Designing a minibinder for glycine cleavage system H protein

The target is the glycine cleavage system H protein from Saccharomycetales.

Target sequence: MLATALRTTARLAVPRVAAPALRVRAVPAMGMRFYSSELNKSALPFTHSANPTIKYSEEHEWIAAHEDGTAFIGITKYAADALGDATYVEVPEEGREFEKGESIGSVESVKSASELYSPVSGEVIRGNEELADNPATVNSDPAGDGWFAHVKLSDKSELDELMSIEAYEEFIKN

Starting binder sequence: PEIDEEYMERRRRQMEALMEAYREGGLSEREARKRVYRILARMLDRFLERHGGNEELGDIFAERMVRAFERFLERRRQ

Predicted complex (target, then binder):
């Protein structure tokens, strides 16, 4: 009964509809130096590989894939800047299976909300609950401690369909 | 039925921080409450996914979260 009432109340407080992807327009040249999408390698948690395969999606996700078949997934600095100060983060539950393009998380700010769409298929090893506890990390360290999901890849060939950092940085210029 | 207390504590802290962020972002208490309740419903959906759709556990989760939120709001007013 209470769960039903909570859902009814929540529907009356109509949320901003999550777009299929966060569409981020190019930011005009300003005092901000370089929209760098490079990962902060020293901040990548739980890595035992010196040279992960790093790729980017058109949905503004990054993935750092290791030789042992595991990977970390997050959103790019470009996406985090466009979102604004994050107030709430959903991370995926351990053991959840998912396919490429499926939503495995979400981020909200005062002004907007976005779904995190997985660039690959796999199974969730764990979500970053420390990110959920401190959403501001999405903005302060999106390409490091701001990772959303640690996953086991089911199809490594999907990485070949994703963009290099060079391609991604050209993509966000329009 | 048993709920992981660490999980509950994390969700409660998220909820409280969210309310603070909305108020600091300029939303009235009424507007901020509406948004927090929407997020609680999403938390309930994730909780149910975690627990195989167990409605009894979902009711316990929802009741505890709503009570914790209302107590948090009461403390803010003091």
């Amino acid at each position: 009964m209470l769960a039903t009432a909570l859902r009814t109340t929540a529907r009356l407080a109509v949320p901003r509809v999550a777009a299929p992807a966060l569409r981020v327009r190019a930011v005009p040249a300003m005092g901000m130096r370089f929209y760098s999408s490079e990962l902060n390698k020293s901040a990548l948690p739980f890595t035992h590989s010196a040279n992960p395969t790093i790729k980017y999606s058109e949905e503004h996700e990054w993935i750092a894939a290791h030789e042992d078949g595991t990977a970390f997934i997050g959103i790019t600095k470009y996406a985090a800047d466009a979102l604004g100060d994050a107030t709430y983060v959903e991370v995926p539950e351990e053991g959840r299976e998912f396919e490429k393009g499926e939503s495995i998380g979400s981020v909200e700010s005062v002004k907007s909300a976005s779904e995190l769409y997985s660039p690959v298929s796999g199974e969730v090893i764990r979500g970053n609950e420390e990110l959920a506890d401190n959403p501001a990390t999405v903005n302060s360290d999106p390409a490091g401690d701001g990772w959303f999901a640690h996953v086991k890849l089911s199809d490594k060939s999907e990485l070949d369909e994703l963009m290099s950092i060079e391609a991604y940085e050209e993509f966000i210029k329009n | 039925p048993e709920i992981d207390e660490e999980y509950m504590e994390r969700r409660r802290r998220q909820m409280e921080a969210l309310m603070e962020a909305y108020r600091e972002g300029g939303l009235s208490e009424r507007e901020a409450r509406k948004r927090v309740y929407r997020i609680l419903a999403r938390m309930l959906d994730r909780f149910l996914e975690r627990h195989g759709g167990n409605e009894e556990l979902g009711d316990i989760f929802a009741e505890r979260m709503v009570r914790a939120f209302e107590r948090f709001l009461e403390r803010r007013r003091q």

All structures and outcomes below are computed predictions, and none has been checked by experiment.

1. What happens when the binder's arginine 10, in its first helix, is changed to glutamate? The mutant ranks worse than the starting design, which stays the running best. Arg10 forms a salt bridge with the target's Asp133, hydrogen-bonds to the backbone of Glu129 and rests against both. The mutant cannot be placed on the target with confidence, probably because this acidic patch has lost a positively charged partner.

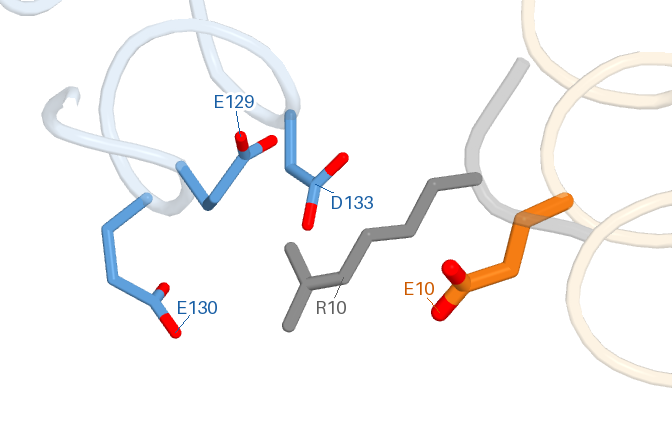
Binder arginine 10 to glutamate, with the old side chain gray, the new one orange and the target's Glu129, Glu130 and Asp133 blue. Dashes in these pictures mark polar contacts in a single prediction; the text counts only contacts that most of the models share.

2. How does the binder fare with leucine 18 changed to phenylalanine? It comes out far behind the running best in the prediction. Leu18, in the first helix, lies against Thr87 on a target strand, and with phenylalanine no reliable binding arrangement emerges. Both side chains are hydrophobic, so the likely problem is a rigid ring too large for the space.

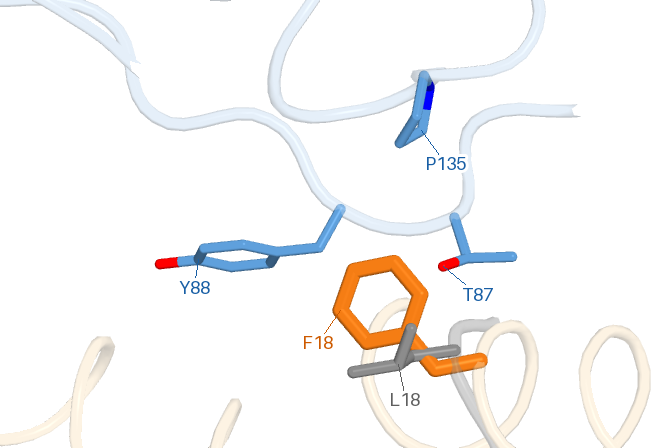
Binder leucine 18 to phenylalanine, beside the target's Thr87, Tyr88 and Pro135.

3. What follows from changing leucine 44 to glutamine in the binder's second helix? The change is predicted to be neutral, and the running best is kept. Leu44 nestles against Ala3, Leu6 and Arg7 in the target's N-terminal helix. The polar glutamine holds no lasting contact with the target, and the binder shifts position. Either the leucine's packing contributes little or the new placement makes up for it.

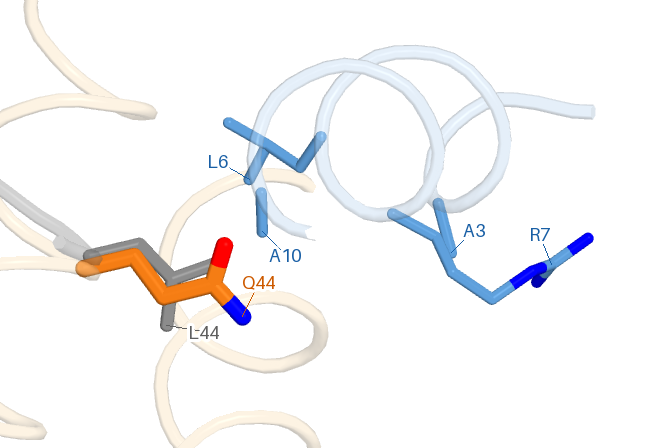
Binder leucine 44 to glutamine, with the target's Ala3, Leu6, Arg7 and Ala10.

4. What is the effect of isoleucine 39 to alanine, also in the binder's second helix? Predicted affinity decreases sharply from that of the running best. Ile39 presses against the target's Tyr88, and the mutant's position on the target is uncertain. Alanine's methyl group probably cannot cover the aromatic ring as the larger, branched side chain does.

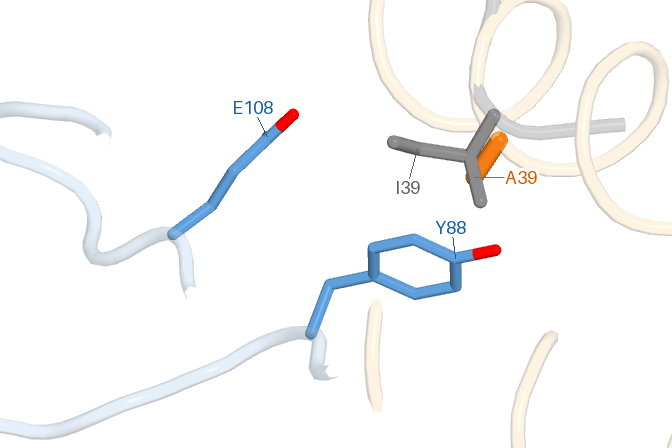
Binder isoleucine 39 to alanine, near the target's Tyr88 and Glu108.

5. Where does the binder rank with arginine 42 changed to glutamate? It ranks lower than the running best. From the second helix, Arg42 makes salt bridges with Glu90 and Glu115 on the target's strands. The mutant yields no dependable model of the complex, as might be expected when attraction to these carboxylates turns into repulsion.

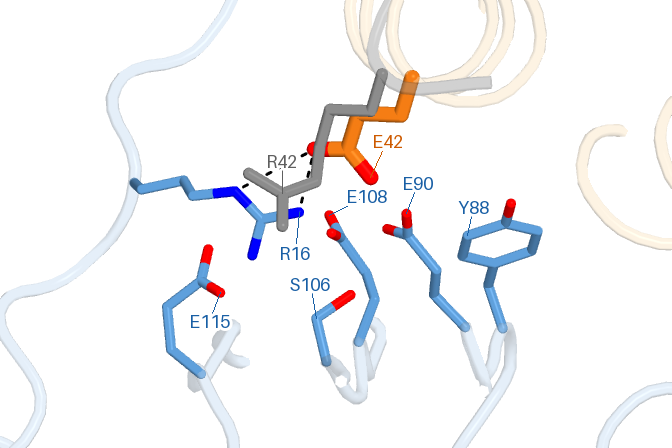
Binder arginine 42 to glutamate, among target residues including Glu90, Glu108 and Glu115.

6. What does arginine 11 to aspartate do in the binder's first helix? This change is predicted to be strongly deleterious relative to the running best. The binder's Arg11 pairs with the target's Glu129 in a salt bridge, whereas the mutant finds no convincing placement. Aspartate probably both removes the attraction and repels the acidic surface, and it is also a poor helix former.

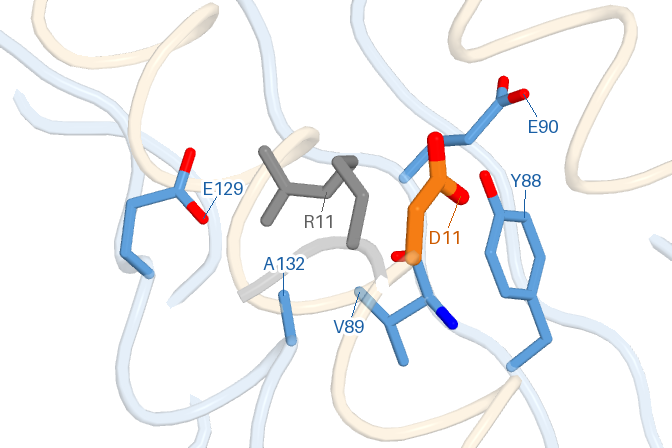
Binder arginine 11 to aspartate, laid onto the earlier design's pose, with the target's Tyr88, Val89, Glu90, Glu129 and Ala132.

7. How does the binder respond to alanine 21 to histidine? The mutant comes out behind the running best in the prediction. Ala21, late in the first helix, sits against the target's Thr87. With histidine the docking becomes unreliable, which suggests that an imidazole ring cannot reproduce the close fit of a methyl group.

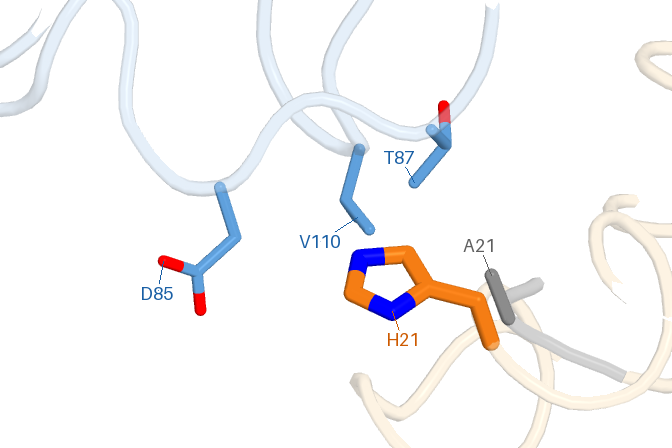
Binder alanine 21 to histidine, with the target's Asp85, Thr87 and Val110.

8. What comes of changing lysine 34 to glutamate in the binder's second helix? The mutant ranks about level with the running best and is not carried forward. Glu34 leans on the target's Ala13 as Lys34 does, and the neighboring binder residue Arg35 gains a salt bridge to the target's Glu108 and a hydrogen bond to the backbone of Ser109. These bring no net advantage. Charge seems to matter little at position 34, plausibly because its partner is an uncharged alanine.

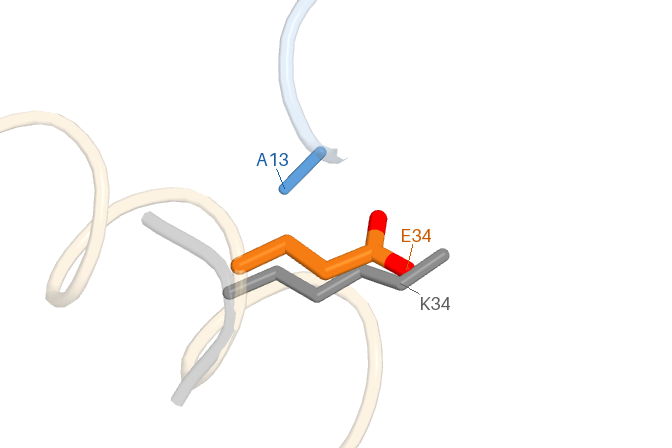
Binder lysine 34 to glutamate, next to the target's Ala13.

9. What if the binder's arginine 42 is changed to aspartate? Predicted affinity decreases relative to the running best. As with glutamate, the complex cannot be modelled with confidence once the arginine that bridges the target's Glu90 and Glu115 is gone. Acids of either length give a similar result, pointing to charge as the likely cause.

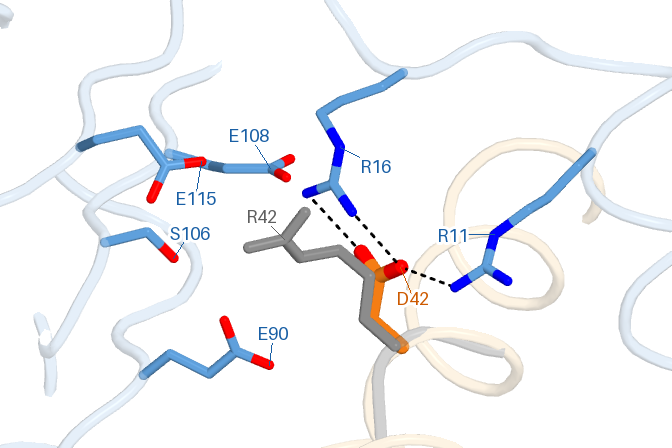
Binder arginine 42 to aspartate, with surrounding target residues including Glu90, Ser106, Glu108 and Glu115.

10. How does lysine 34 to serine affect the binder? Predicted affinity is essentially unchanged, and the running best stands. Where lysine rests on the target's Ala13, the short serine only grazes it. Taken with the glutamate mutant, this suggests that neither length nor charge counts for much here.

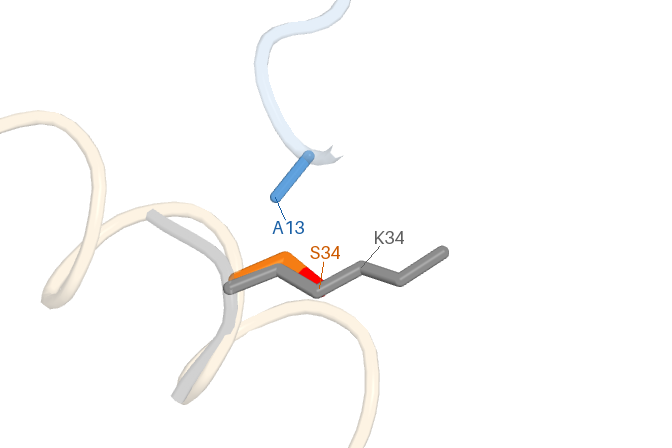
Binder lysine 34 to serine, beside the target's Ala13.

11. What is the result of alanine 21 to glycine in the binder? The mutant ranks worse than the running best. Glycine removes the methyl group that meets the target's Thr87, and the binder's placement is left in doubt. Lost packing or a more flexible helix could be responsible. Since histidine also ranks worse, the site appears to suit a side chain that is small but not absent.

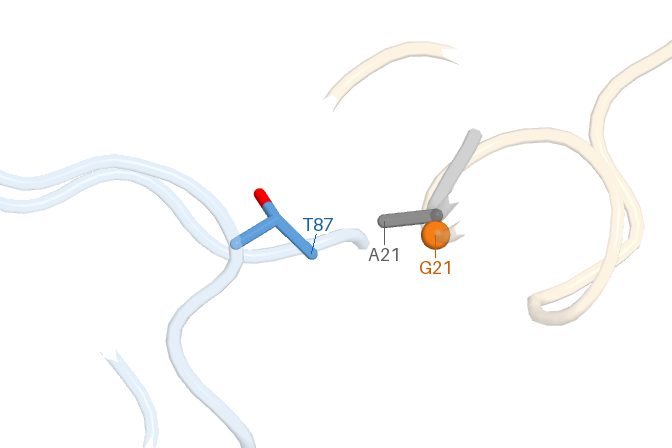
Binder alanine 21 to glycine, facing the target's Thr87.

12. Where does arginine 10 to tyrosine leave the binder? It comes out behind the running best in the prediction. Tyrosine can pack and donate a hydrogen bond, but it cannot replace the arginine's salt bridge to the target's Asp133, and no well-defined complex results. With a neutral and an acidic replacement both ranking lower, the positive charge itself probably matters.

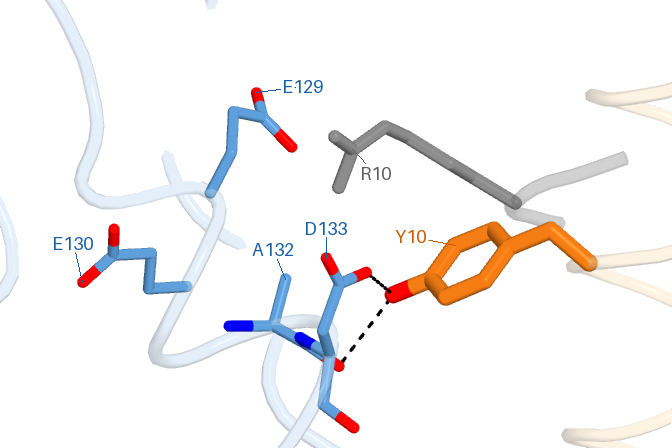
Binder arginine 10 to tyrosine, near the target's Glu129, Glu130, Ala132 and Asp133.

13. What happens with arginine 50 to glutamate, toward the end of the binder's second helix? The change is predicted to be deleterious compared with the running best. Arg50 lies along Glu93 in a target loop and forms a salt bridge with it. The mutant has no trustworthy docked position, most likely because the change sets one acid against another.

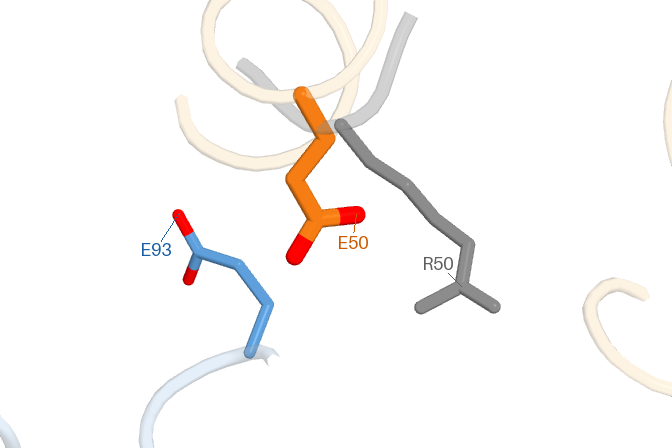
Binder arginine 50 to glutamate, opposite the target's Glu93.

14. What is the effect of arginine 23 to leucine in the binder's first helix? The mutant comes out far ahead in the prediction and becomes the running best. Neither arginine nor leucine keeps in contact with the target here. Elsewhere, the binder's Tyr7 now packs against the target's Glu93, and the binder's Glu49 meets the target's Arg96 with packing and a salt bridge. The contacts do not explain how the change brings this about, though leucine may alter how the binder's own helices settle.

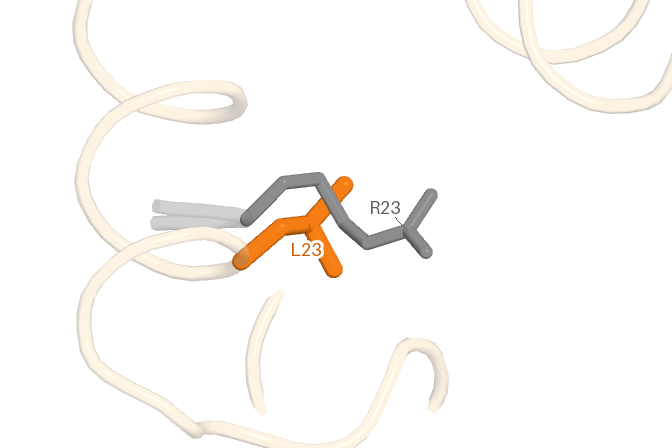
Binder arginine 23 to leucine, with no target residue close enough to be drawn.

15. With Leu23 in place, what does leucine 18 to alanine do to the binder? Predicted affinity increases greatly, and this mutant takes over as the running best. Leu18 in the Leu23 design packs against the target's Thr87 and Tyr88, which alanine only brushes. The binder's Tyr22 gains packing and a hydrogen bond with Thr87, and its Gln14 gains packing against the target's Ala132, although its Arg38 loses touch with the target's Pro15. A smaller side chain seems to let the neighbors seat better, in keeping with the earlier result for bulky phenylalanine.

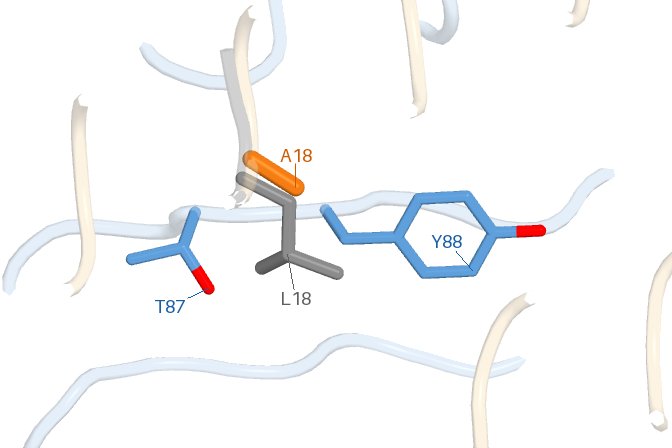
Binder leucine 18 to alanine, beside the target's Thr87 and Tyr88.

16. How does the binder, now carrying Leu23 and Ala18, fare with arginine 35 changed to isoleucine? It ranks far lower than the running best. Arg35 reaches from the second helix to hydrogen-bond with the backbone of Ser109 and Val110 in a target loop. Isoleucine has no side-chain donor and merely skims the target's Glu108. The binder also loses Tyr22's hydrogen bond to Glu108, Leu27's packing on Val110 and Gln14's packing on Ala132, while its Arg10 gains a salt bridge to the target's Glu129. Arg35 therefore appears to anchor this loop and support the contacts around it.

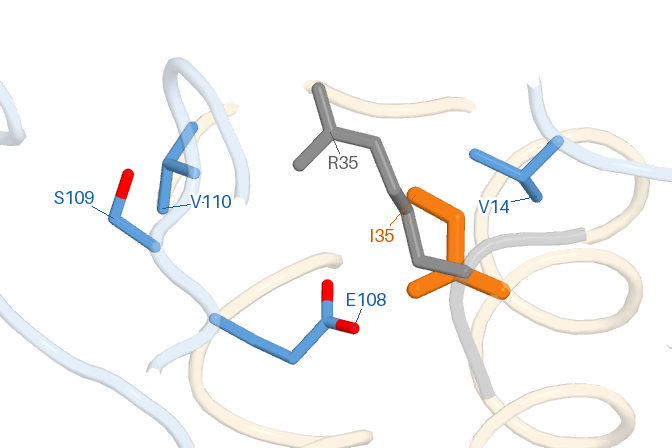
Binder arginine 35 to isoleucine, with the target's Val14, Glu108, Ser109 and Val110.

17. What follows from changing the binder's arginine 11 to asparagine? The mutant ranks worse than the running best. The salt bridge to the target's Glu129 disappears, and asparagine makes no persistent contact in its place. The binder's Gln14 picks up a hydrogen bond to the target's Asp133 but leaves Tyr88, its Arg10 loses the salt bridge to Asp133, and its Tyr7 comes away from Glu93. Together with the aspartate mutant, this suggests that position 11 needs a long, positively charged side chain.

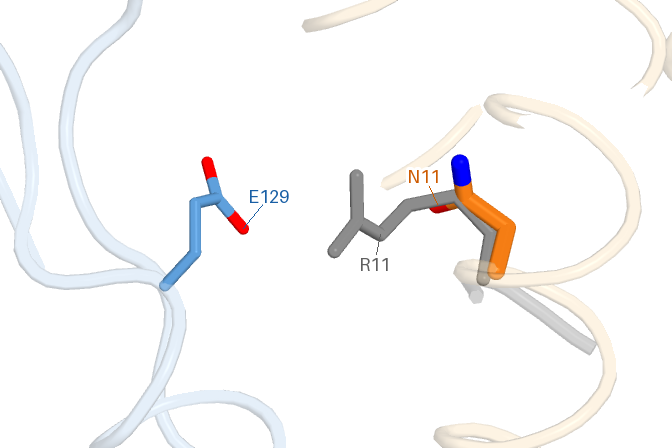
Binder arginine 11 to asparagine, near the target's Glu129.

18. What does glutamine 14 to arginine do in the binder's first helix? The change is predicted to be neutral, so the running best is retained. Gln14 packs against the target's Tyr88 and Ala132 and hydrogen-bonds to the backbone of Val89 and Ala132. Arginine instead forms salt bridges with Glu129 and Asp133, hydrogen-bonds to the Glu129 backbone and packs against Ala132 and Asp133. Other binder residues adjust: Arg11 pairs with the target's Glu93, Ala18 meets Tyr88 and Arg42 hydrogen-bonds to Ser106. Meanwhile, the binder's Tyr7 and Arg10 lose their packing on Glu93 and Glu129, and its Glu55 loses a salt bridge to the target's Arg7. Gains and losses appear to cancel.

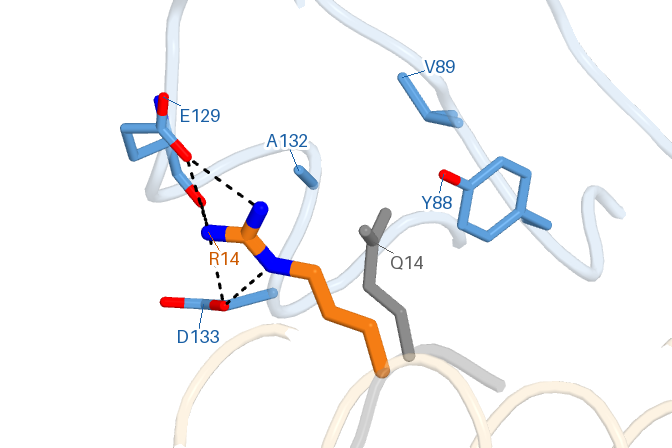
Binder glutamine 14 to arginine, with the target's Tyr88, Val89, Glu129, Ala132 and Asp133.

The best design overall is mutant 15, which carries arginine 23 to leucine and leucine 18 to alanine. It ranks far higher than the starting design, and its interface is predicted with confidence.

Final binder sequence: PEIDEEYMERRRRQMEAAMEAYLEGGLSEREARKRVYRILARMLDRFLERHGGNEELGDIFAERMVRAFERFLERRRQ

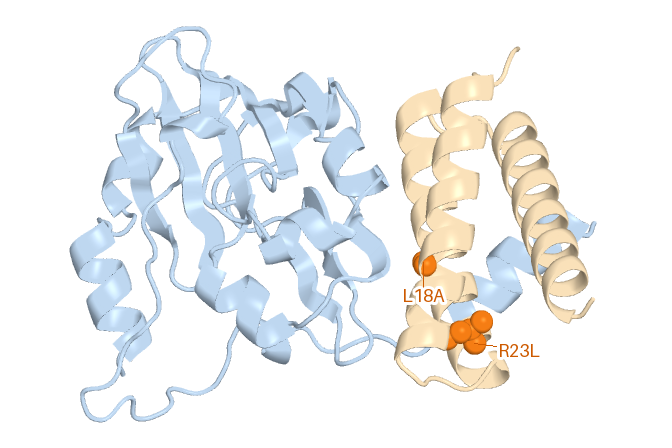
The whole final complex, with the target pale blue, the binder pale orange and the side chains that differ from the start as orange spheres.

Against this target, the predictions favor long, positively charged side chains facing the acidic patches: binder Arg10 and Arg11 at the target's Asp133 and Glu129, Arg42 at Glu90 and Glu115, and Arg50 at Glu93. They also favor binder Arg35 as a hydrogen-bond donor to the target's Ser109 and Val110 backbone. A further arginine at binder position 14 does no better than glutamine.

Around the target's Thr87 and Tyr88, size appears decisive. The predictions favor a substantial hydrophobic side chain, isoleucine, at binder position 39, but alanine at 18 and 21, with Tyr22 reaching Thr87. Away from the interface, leucine is preferred to arginine at 23, while positions 34 and 44 tolerate the replacements tried. The choices to avoid, by these predictions, are acidic or neutral replacements for the arginines that carry the interface, rings at 18 or 21, glycine at 21 and alanine at 39.